# Design review: an antibody Fv against a succinate dehydrogenase flavin-adding protein

The target was the succinate dehydrogenase flavin-adding protein from a Hyphomicrobiales bacterium, also annotated as the antitoxin of the CptAB toxin-antitoxin pair. The site was a mostly helical surface, rich in polar and acidic side chains.

Target sequence: MIKNLPDTQNRRKRVLWRARHRGMKEMDLMLGRYAEQNLAGMNEAQLTEFETILEVSDALLLDWLTGKSETPDDFQTVMFTQIKSQSFLTSDYKKL

Starting Fv: VH: QVQLVQSGPEVKKPGTSMKISCKASGFTLTNRAIQWVRQARGQRLEWIGWIIFNPGTPNYAQKFQERVTITRDMSTSTAYMELSSLRSEDTAVYYCAALGYSNYAFGYWGQGTLVTVSS VL: DIQMTQSPSSLSASVGDRVTITCRASQSVRKNLNWYQQKPGRAPKLLIYAATSLQSGVPSRFSGSGSGTDFTLTISSLQPEDFATYYCQQSYKLPLTFGQGTKLEIK

This is the structural model for those sequences.
Amino acid sequence: MIKNLPDTQNRRKRVLWRARHRGMKEMDLMLGRYAEQNLAGMNEAQLTEFETILEVSDALLLDWLTGKSETPDDFQTVMFTQIKSQSFLTSDYKKL
Amino acid sequence: QVQLVQSGPEVKKPGTSMKISCKASGFTLTNRAIQWVRQARGQRLEWIGWIIFNPGTPNYAQKFQERVTITRDMSTSTAYMELSSLRSEDTAVYYCAALGYSNYAFGYWGQGTLVTVSS
Amino acid sequence: DIQMTQSPSSLSASVGDRVTITCRASQSVRKNLNWYQQKPGRAPKLLIYAATSLQSGVPSRFSGSGSGTDFTLTISSLQPEDFATYYCQQSYKLPLTFGQGTKLEIK
Repeated sequence: MIKNLPDTQNRRKRVLWRARHRGMKEMDLMLGRYAEQNLAGMNEAQLTEFETILEVSDALLLDWLTGKSETPDDFQTVMFTQIKSQSFLTSDYKKL
Repeated sequence: QVQLVQSGPEVKKPGTSMKISCKASGFTLTNRAIQWVRQARGQRLEWIGWIIFNPGTPNYAQKFQERVTITRDMSTSTAYMELSSLRSEDTAVYYCAALGYSNYAFGYWGQGTLVTVSS
Repeated sequence: DIQMTQSPSSLSASVGDRVTITCRASQSVRKNLNWYQQKPGRAPKLLIYAATSLQSGVPSRFSGSGSGTDFTLTISSLQPEDFATYYCQQSYKLPLTFGQGTKLEIK
């Protein structure tokens, strides 16, 4: 019997839920939008990188994403730059 | 189906600026990035920078930071790259390329724009 | 910046030969390594992405291997249309960086 629980589809569902349910509105929007748009197409290495980002605390991520503290070298990546581009400050304030 | 079409070749004098366009056809660039790369004769490909279309955030290589501006127009699906204070070593073919879906690779390239800087 | 060094800078080979081109990164780029083919006067063409994945429409004689810092592009049996310049590119960290290129010439 082949177990499907650790397969890529179940993993993606868990990752999407984690990205949408951070508990901070800014993080839910940034990480959730990125996941909704990109998750289906991520390969294994990309999924692992995204999961690593999701394990960082919201407070620390927000500091990095807003520039209040410097993003560590391990997170100065193409993926993190794409996530940062989901910033609330540039696109959403005009809709209020 | 995806096609990137760049503006035509330019001949410029030193000290001036040039601005190249790159228009997407057959898709929208929302949530994608357009990179700009140049290649002088006999030289390697050199990354200049990119722009992530939404919200329009550019990133530049340090070498170009002081002279380059990358922008985009969402309504026309067009990216622009402007390089100021031109010198003869800026003579090159300039390419735009779009980030492929989820593979962090550039599968769609514009045809290239030759910019010649001479007195 | 992550430096990408290709080896060799040029080589000559005959139709039917097996060719190997290497690319070394100055620090780990995981598997975020792309290979491009470029012919004179033409835009680069993506061959391999994510170190090992063959781009759609690219012949199966092309293959990529490696992770971390050491990567290889292999052409198992050269065809006349394969004579070109080949570039690696890391797409792990900004700024994105290319190798200096490997010119593959007909012997």

Heavy-chain residues carry the prefix H:, light-chain residues L:, and target residues none. Numbering is sequential along each chain and follows no antibody scheme. Every structure and outcome here came from computational prediction, and none was measured in an experiment.

In the starting model, H:W50, H:I52 and H:P55 of CDR-H2 lay along the target helix running from V78 to S85. In CDR-H3, H:S102 engaged G41 and Q46, while H:Y104 reached Y34, Q46, V78 and M79. CDR-L3 covered D73, Q76, T77, V78 and T81 through L:Y92, L:K93 and L:L94, and H:N31 of CDR-H1 hydrogen-bonded to Q37.

## 1. H:S102D and H:N103S

The CDR-H3 pair H:S102D and H:N103S was predicted to be damaging, so the starting design remained the running best. H:S102 had hydrogen-bonded to the G41 backbone and, through its own backbone, to Q46, which H:N103 only grazed. The mutant could not be placed reliably on the target. Aspartate may have been a poor partner for the G41 backbone, though neither edit was tested alone.

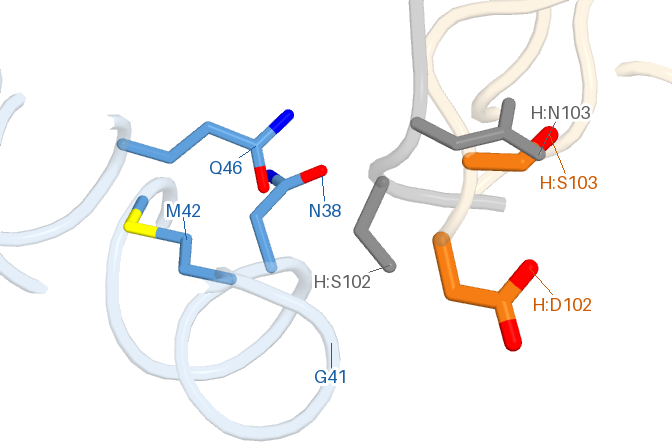
H:S102D and H:N103S near N38, G41, M42 and Q46, with old side chains gray, new ones orange and target residues blue. Here and below, any dashes link polar atoms that lie close in one sampled model; the text goes by what most predictions agree on, which may be fewer bonds.

## 2. H:N54Y and H:S102T

Combining H:N54Y with H:S102T was predicted to be tolerated, with no clear change, and neither was kept. In CDR-H2, tyrosine rested against L89, whereas asparagine had only brushed S85. Threonine met N38 but gave up serine's contacts with G41 and Q46. Gains and losses may have cancelled.

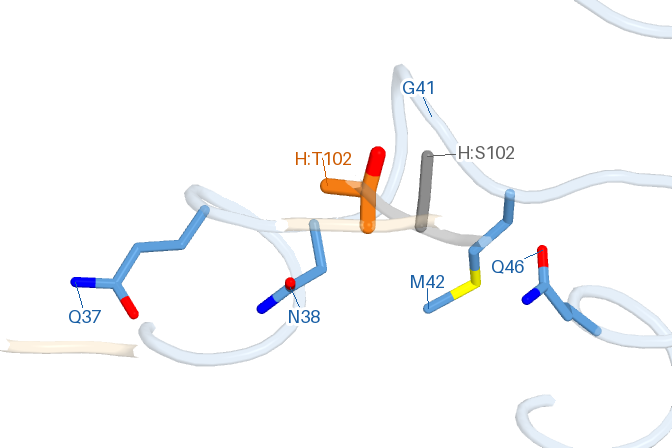
H:S102T beside Q37, N38, G41, M42 and Q46.

## 3. H:Y104D and L:A50M

The mutant carrying H:Y104D and L:A50M was predicted to be damaging and was set aside. The tyrosine had hydrogen-bonded to Y34 and lain against Q46, V78 and M79, while L:A50 in CDR-L2 scarcely reached N43. No dependable complex emerged. A charge beside the nonpolar V78 and M79 was a plausible cost, but the larger methionine may also have contributed.

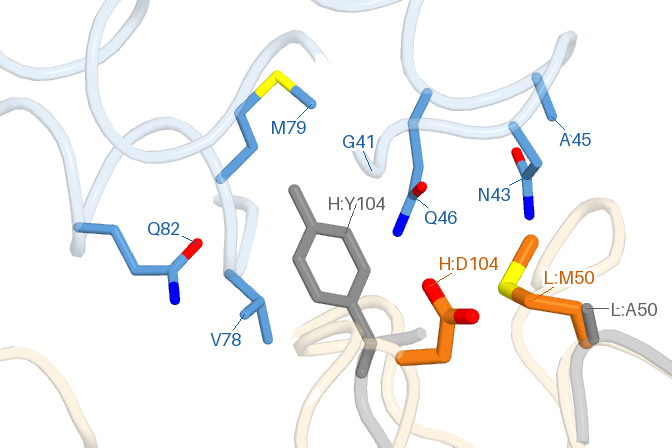
H:Y104D and L:A50M overlaid on the earlier pose, near N43, Q46, V78 and M79.

## 4. H:N54R, H:Y101K and H:N103P

Together, H:N54R, H:Y101K and H:N103P were predicted to be advantageous, and all three entered the running best. Where asparagine had hardly met the target, H:P103 nestled against N38 and G41 and made a backbone hydrogen bond to Q82. H:R54 lightly touched R33 and S85, and H:K101 skimmed G41. Meanwhile, H:S102 lost its packing on G41 and its bond to Q46. Proline may have held CDR-H3 in a useful shape, although its share of the gain was not isolated.

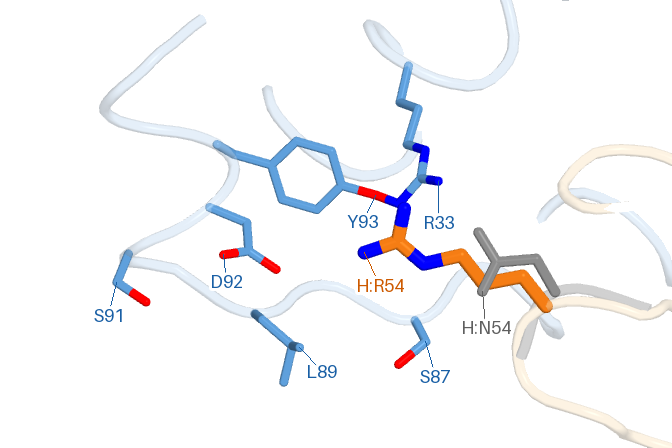
H:N54R with R33, S87, L89, S91, D92 and Y93.

## 5. H:N31L and H:Y104L

Two leucine edits, H:N31L and H:Y104L, were predicted to be severely damaging and were dropped. H:N31 had hydrogen-bonded to Q37, and H:Y104 to Y34. A leucine side chain can make neither bond, which may explain why the mutant found no convincing position on this polar surface.

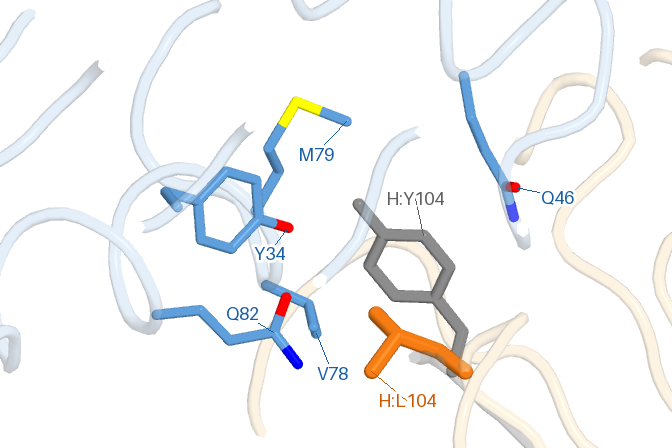
H:Y104L overlaid on the earlier pose, among Y34, Q46, V78, M79 and Q82.

## 6. H:P58T and L:Y92L

Pairing H:P58T with L:Y92L was predicted to be advantageous, and this mutant became the running best. L:L92 preserved the tyrosine's packing against T77 and its backbone-to-backbone hydrogen bond with V78. Neither H:P58 nor H:T58 made steady target contact.

Nearby, L:R30 gained a salt bridge to E49 and a hydrogen bond to the D74 backbone. L:K93 exchanged its packing on Q76 and T77 for a bond to the Q76 backbone. The smaller leucine perhaps let these basic neighbors settle against the acidic patch, though an indirect effect of H:P58T remained possible.

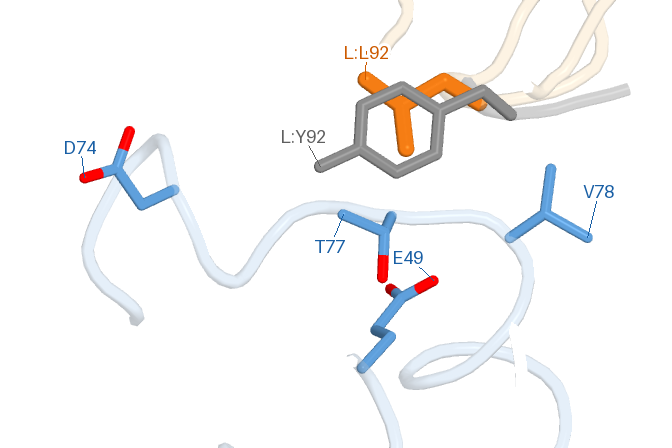
L:Y92L beside E49, D74, T77 and V78.

## 7. H:N31A, H:P103Q and L:A50V

The combination of H:N31A, H:P103Q and L:A50V was predicted to be damaging and went no further. Alanine still met Q37, and valine pressed more closely on N43. Glutamine, however, made no lasting contact, whereas proline had rested on Q46 in the running best. H:W50 also lost Q82 and L:L94 lost T81, suggesting that the disturbance spread beyond the edited positions.

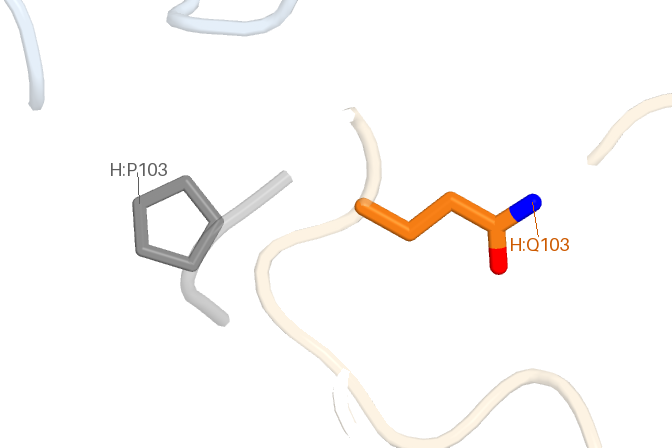
H:P103Q with the old binder overlaid on the new pose and no target residue close enough to draw.

## 8. L:L94Q

On its own, L:L94Q was predicted to be strongly damaging, so leucine stayed. It had covered V78 and T81, and the mutant had no trustworthy binding arrangement. Glutamine is broadly similar in size but polar, so the result pointed to a need for nonpolar packing on this patch.

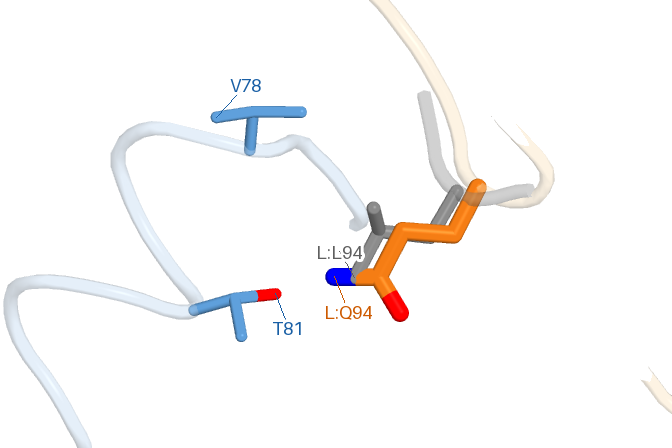
L:L94Q overlaid on the earlier pose, against V78 and T81.

## 9. H:P55F and L:L96V

H:P55F with L:L96V was predicted to be highly damaging, leaving the running best unchanged. H:P55 had sat against S85, and L:L96 had only skimmed V78. The mutant's placement was uncertain. Phenylalanine might have crowded the target or altered the CDR-H2 turn, while valine might have changed the support under CDR-L3.

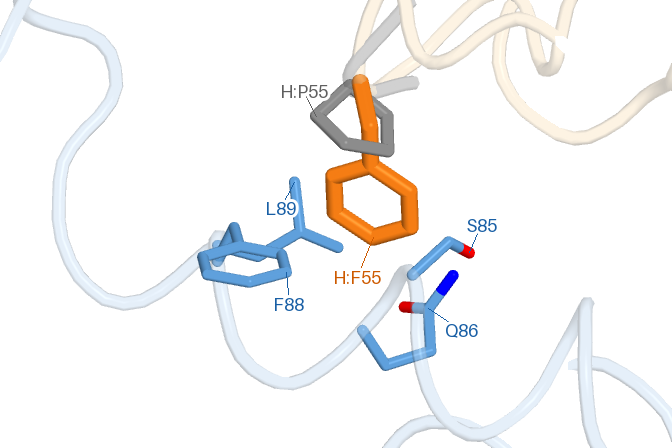
H:P55F overlaid on the earlier pose, near S85, Q86, F88 and L89.

## 10. H:N59T, L:S53T and L:L92I

A severely damaging effect was predicted for H:N59T, L:S53T and L:L92I, and none was retained. H:N59 and L:S53 had made only marginal contact with T81 and N43, respectively, whereas L:L92 had held T77 and the V78 backbone. No reliable complex was modelled. All three new residues branch close to the backbone, and at L:92 this could have disturbed the bond to V78, but the cause was unresolved.

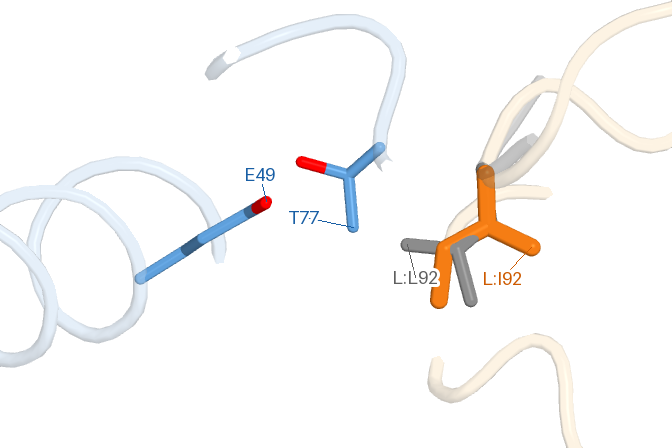
L:L92I overlaid on the earlier pose, with E49 and T77.

## 11. L:K93N

The single edit L:K93N was predicted to be very damaging, and lysine was kept. It had formed a salt bridge with D73 and hydrogen bonds to the backbones of D73 and Q76. Without it, the Fv could not be positioned with confidence. Asparagine probably lacked both the reach and the charge to serve this site.

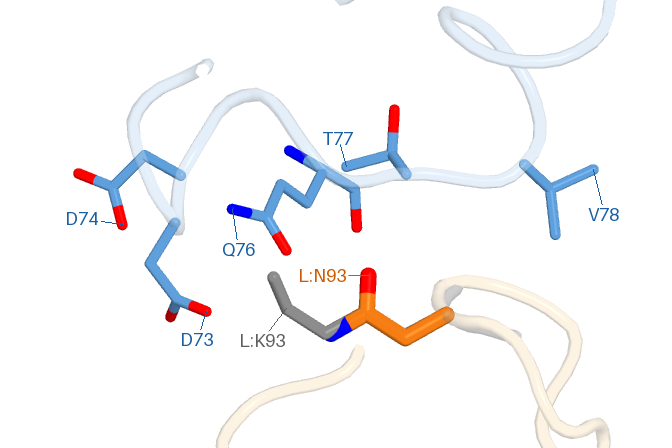
L:K93N overlaid on the earlier pose, near D73, D74, Q76 and T77.

## 12. H:Y104S

H:Y104S alone was predicted to be strongly advantageous and gave a new running best. By this stage the tyrosine lay against Q46 and hydrogen-bonded to E49, no longer making its original contacts with Y34, V78 and M79. Serine bonded directly to Q46, and neighboring H:P103 gained packing on M42. A small, uncharged hydroxyl side chain probably let the loop fit more closely while keeping a polar partner. Neither the aspartate nor the leucine tried earlier had offered that combination.

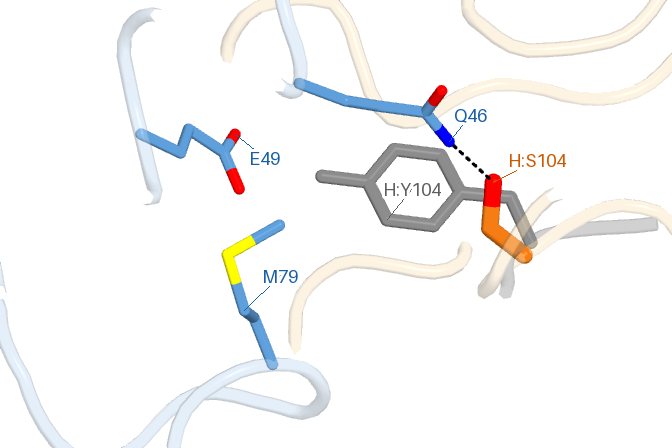
H:Y104S beside Q46, E49 and M79.

## 13. H:S104Y and L:S91R

The reversion H:S104Y, joined by L:S91R, was predicted to be heavily damaging and was discarded. The Fv sat differently on the target, and serine's bond to Q46 gave way to a glancing tyrosine contact with E49. L:R91 found no steady partner, whereas L:S91 had brushed V78. Undoing the preceding gain probably accounted for some of the loss, but the arginine's share could not be separated here.

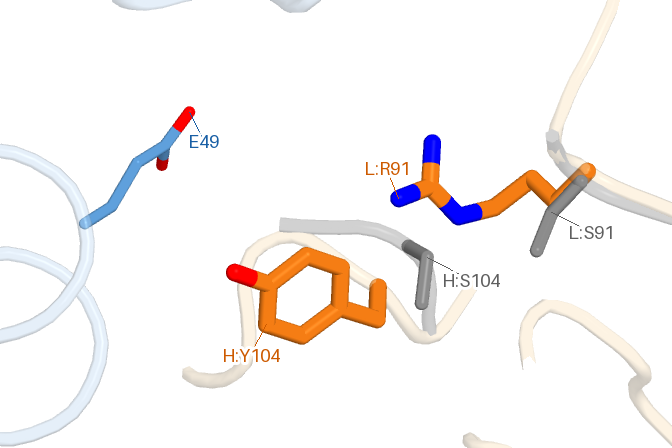
H:S104Y and L:S91R near E49, with the old binder overlaid on the new pose.

## 14. H:P103G and H:S104F

For H:P103G plus H:S104F, the predicted effect was strongly damaging, so proline and serine remained. Glycine only grazed Q46, losing proline's packing on M42 and its backbone bond to Q82. Phenylalanine lay against Q46 and M79 but could not replace serine's hydrogen bond. H:S102 also lost its bond to Q46, and H:P55 lost the contacts it had by then made with D92 and Y93. A more flexible, bulkier CDR-H3 may have unsettled both heavy-chain loops.

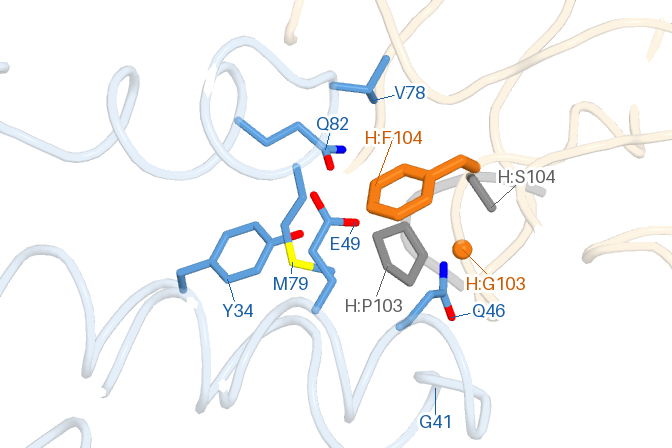
H:P103G and H:S104F among Y34, G41, Q46, M79 and Q82.

## 15. H:G56A and L:N32H

H:G56A and L:N32H were predicted to be damaging as a pair and were not adopted. In CDR-L1, histidine turned a faint contact with E49 into a hydrogen bond. In CDR-H2, however, alanine lost glycine's slight touch on D92, and H:P55 came away from D92 and Y93. The turn may have depended on glycine's backbone freedom, with the new bond too little to compensate.

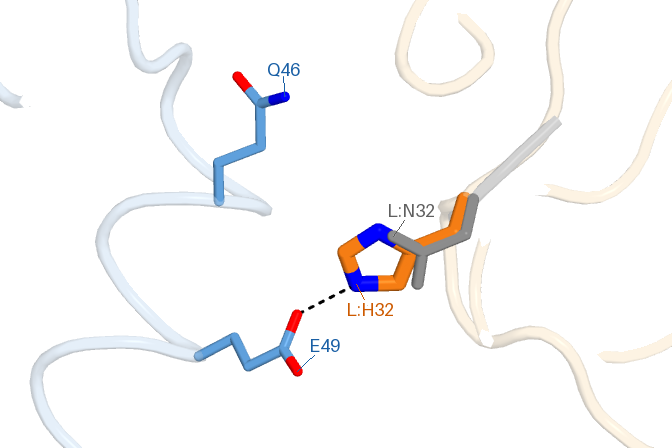
L:N32H beside Q46 and E49.

## 16. H:K101T, H:P103N and L:A50H

The triple mutant H:K101T, H:P103N and L:A50H was predicted to be severely damaging, and the running best stood. H:K101 had lightly touched N38 and G41, as L:A50 had N43 and Q46. H:P103 had been more involved, meeting M42 and Q46 and bonding to Q82. The loss of proline was therefore a reasonable suspect, but with three edits and no credible complex, that remained an inference.

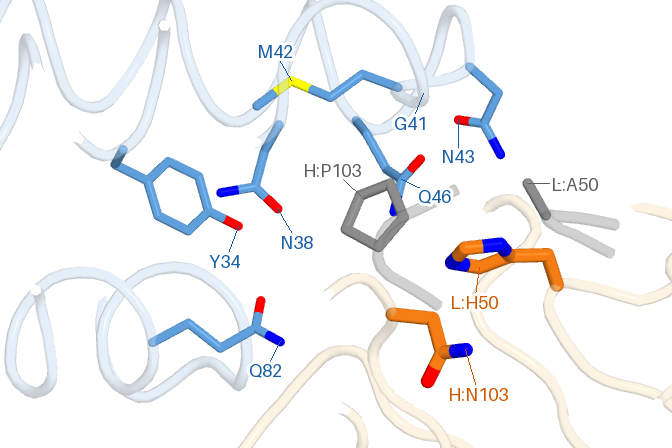
H:P103N and L:A50H near N38, G41, M42, N43, Q46 and Q82.

## 17. L:S91N and L:K93R

Introducing L:S91N and L:K93R was predicted to be damaging, and neither was carried forward. Arginine reproduced lysine's bonds to D73 and Q76, and asparagine skimmed V78 as serine had. Farther away, H:S102 gained a bond to the G41 backbone and H:P55 lost Y93. These small contact changes did not clearly explain the result.

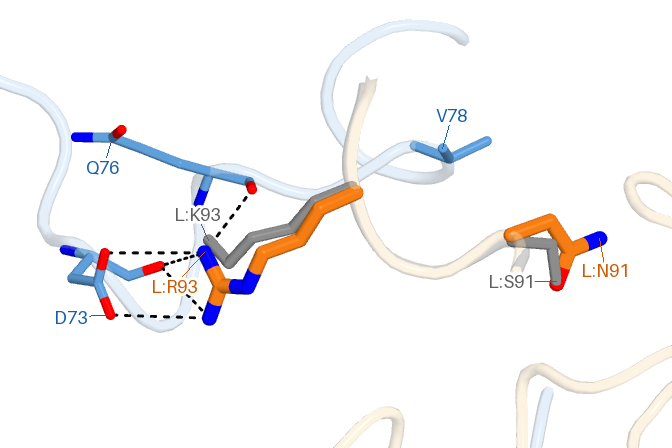
L:K93R and L:S91N with D73, Q76 and V78.

## 18. L:S91R

Tested by itself, L:S91R was predicted to be highly damaging and was rejected. Serine had scarcely reached V78, yet arginine left the Fv without a well-defined placement. A long, charged side chain probably did not fit beside this nonpolar residue. Limited room would also be consistent with the earlier mutants carrying arginine or asparagine here.

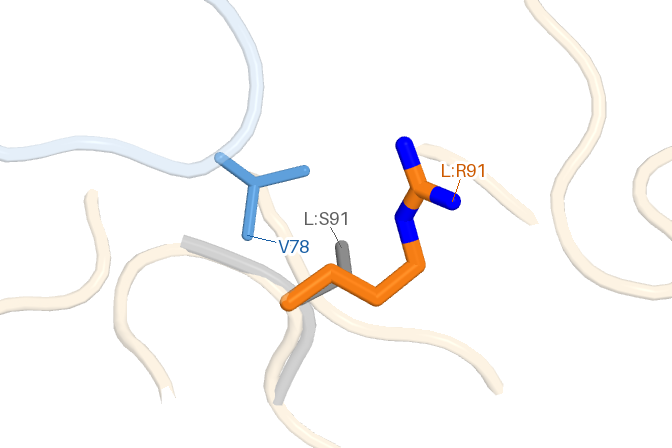
L:S91R overlaid on the earlier pose, beside V78.

## The overall best design

The best design was mutant 12, which carried H:N54R, H:P58T, H:Y101K, H:N103P, H:Y104S and L:Y92L. Together, these edits were predicted to be strongly advantageous over the start, and the interface was modelled with confidence.

Final Fv: VH: QVQLVQSGPEVKKPGTSMKISCKASGFTLTNRAIQWVRQARGQRLEWIGWIIFRPGTTNYAQKFQERVTITRDMSTSTAYMELSSLRSEDTAVYYCAALGKSPSAFGYWGQGTLVTVSS VL: DIQMTQSPSSLSASVGDRVTITCRASQSVRKNLNWYQQKPGRAPKLLIYAATSLQSGVPSRFSGSGSGTDFTLTISSLQPEDFATYYCQQSLKLPLTFGQGTKLEIK

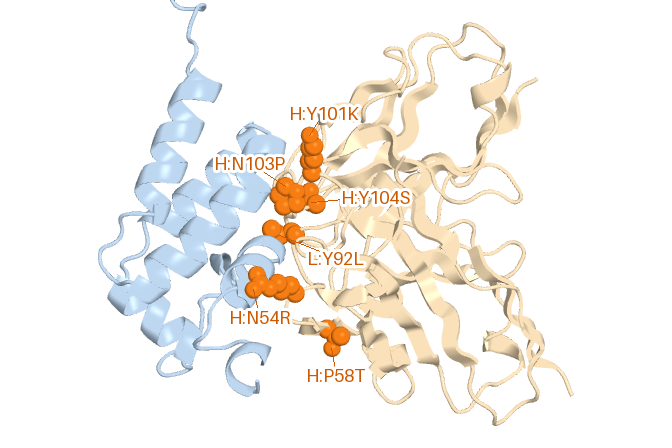
The final complex, with the target pale blue, the binder pale orange and side chains that differ from the start as orange spheres.

## What this target wanted from a binder

The clearest preferences came from single edits. The predictions favored nonpolar leucine at L:94 over V78 and T81, and a long, positive lysine at L:93 reaching D73 and the Q76 backbone. They also favored small serines at H:104, bonding to Q46, and at L:91, beside V78.

Evidence from combined edits was less direct. It supported proline at H:103, against M42 and Q46 with a backbone bond to Q82, and leucine at L:92, against T77 with a backbone bond to V78. It also supported keeping the H:P55 and H:G56 turn near S85, D92 and Y93. In the final model, H:R54 bonded to Q86 and Y93, H:N31 to Q37, H:S102 to Q46 and L:R30 to the D74 backbone. H:W50 and H:I52 supplied nonpolar packing along the helix from V78 to S85, but were never varied.

The predictions argued against polar glutamine at L:94, a short neutral residue at L:93 and arginine at L:91. They also disfavored aromatic bulk at H:104 in the final loop and, less certainly, aspartate or leucine there and any replacement of H:P103. Overall, they favored a compact CDR-H3 and an intact CDR-L3 anchor over new local contacts that came with losses elsewhere.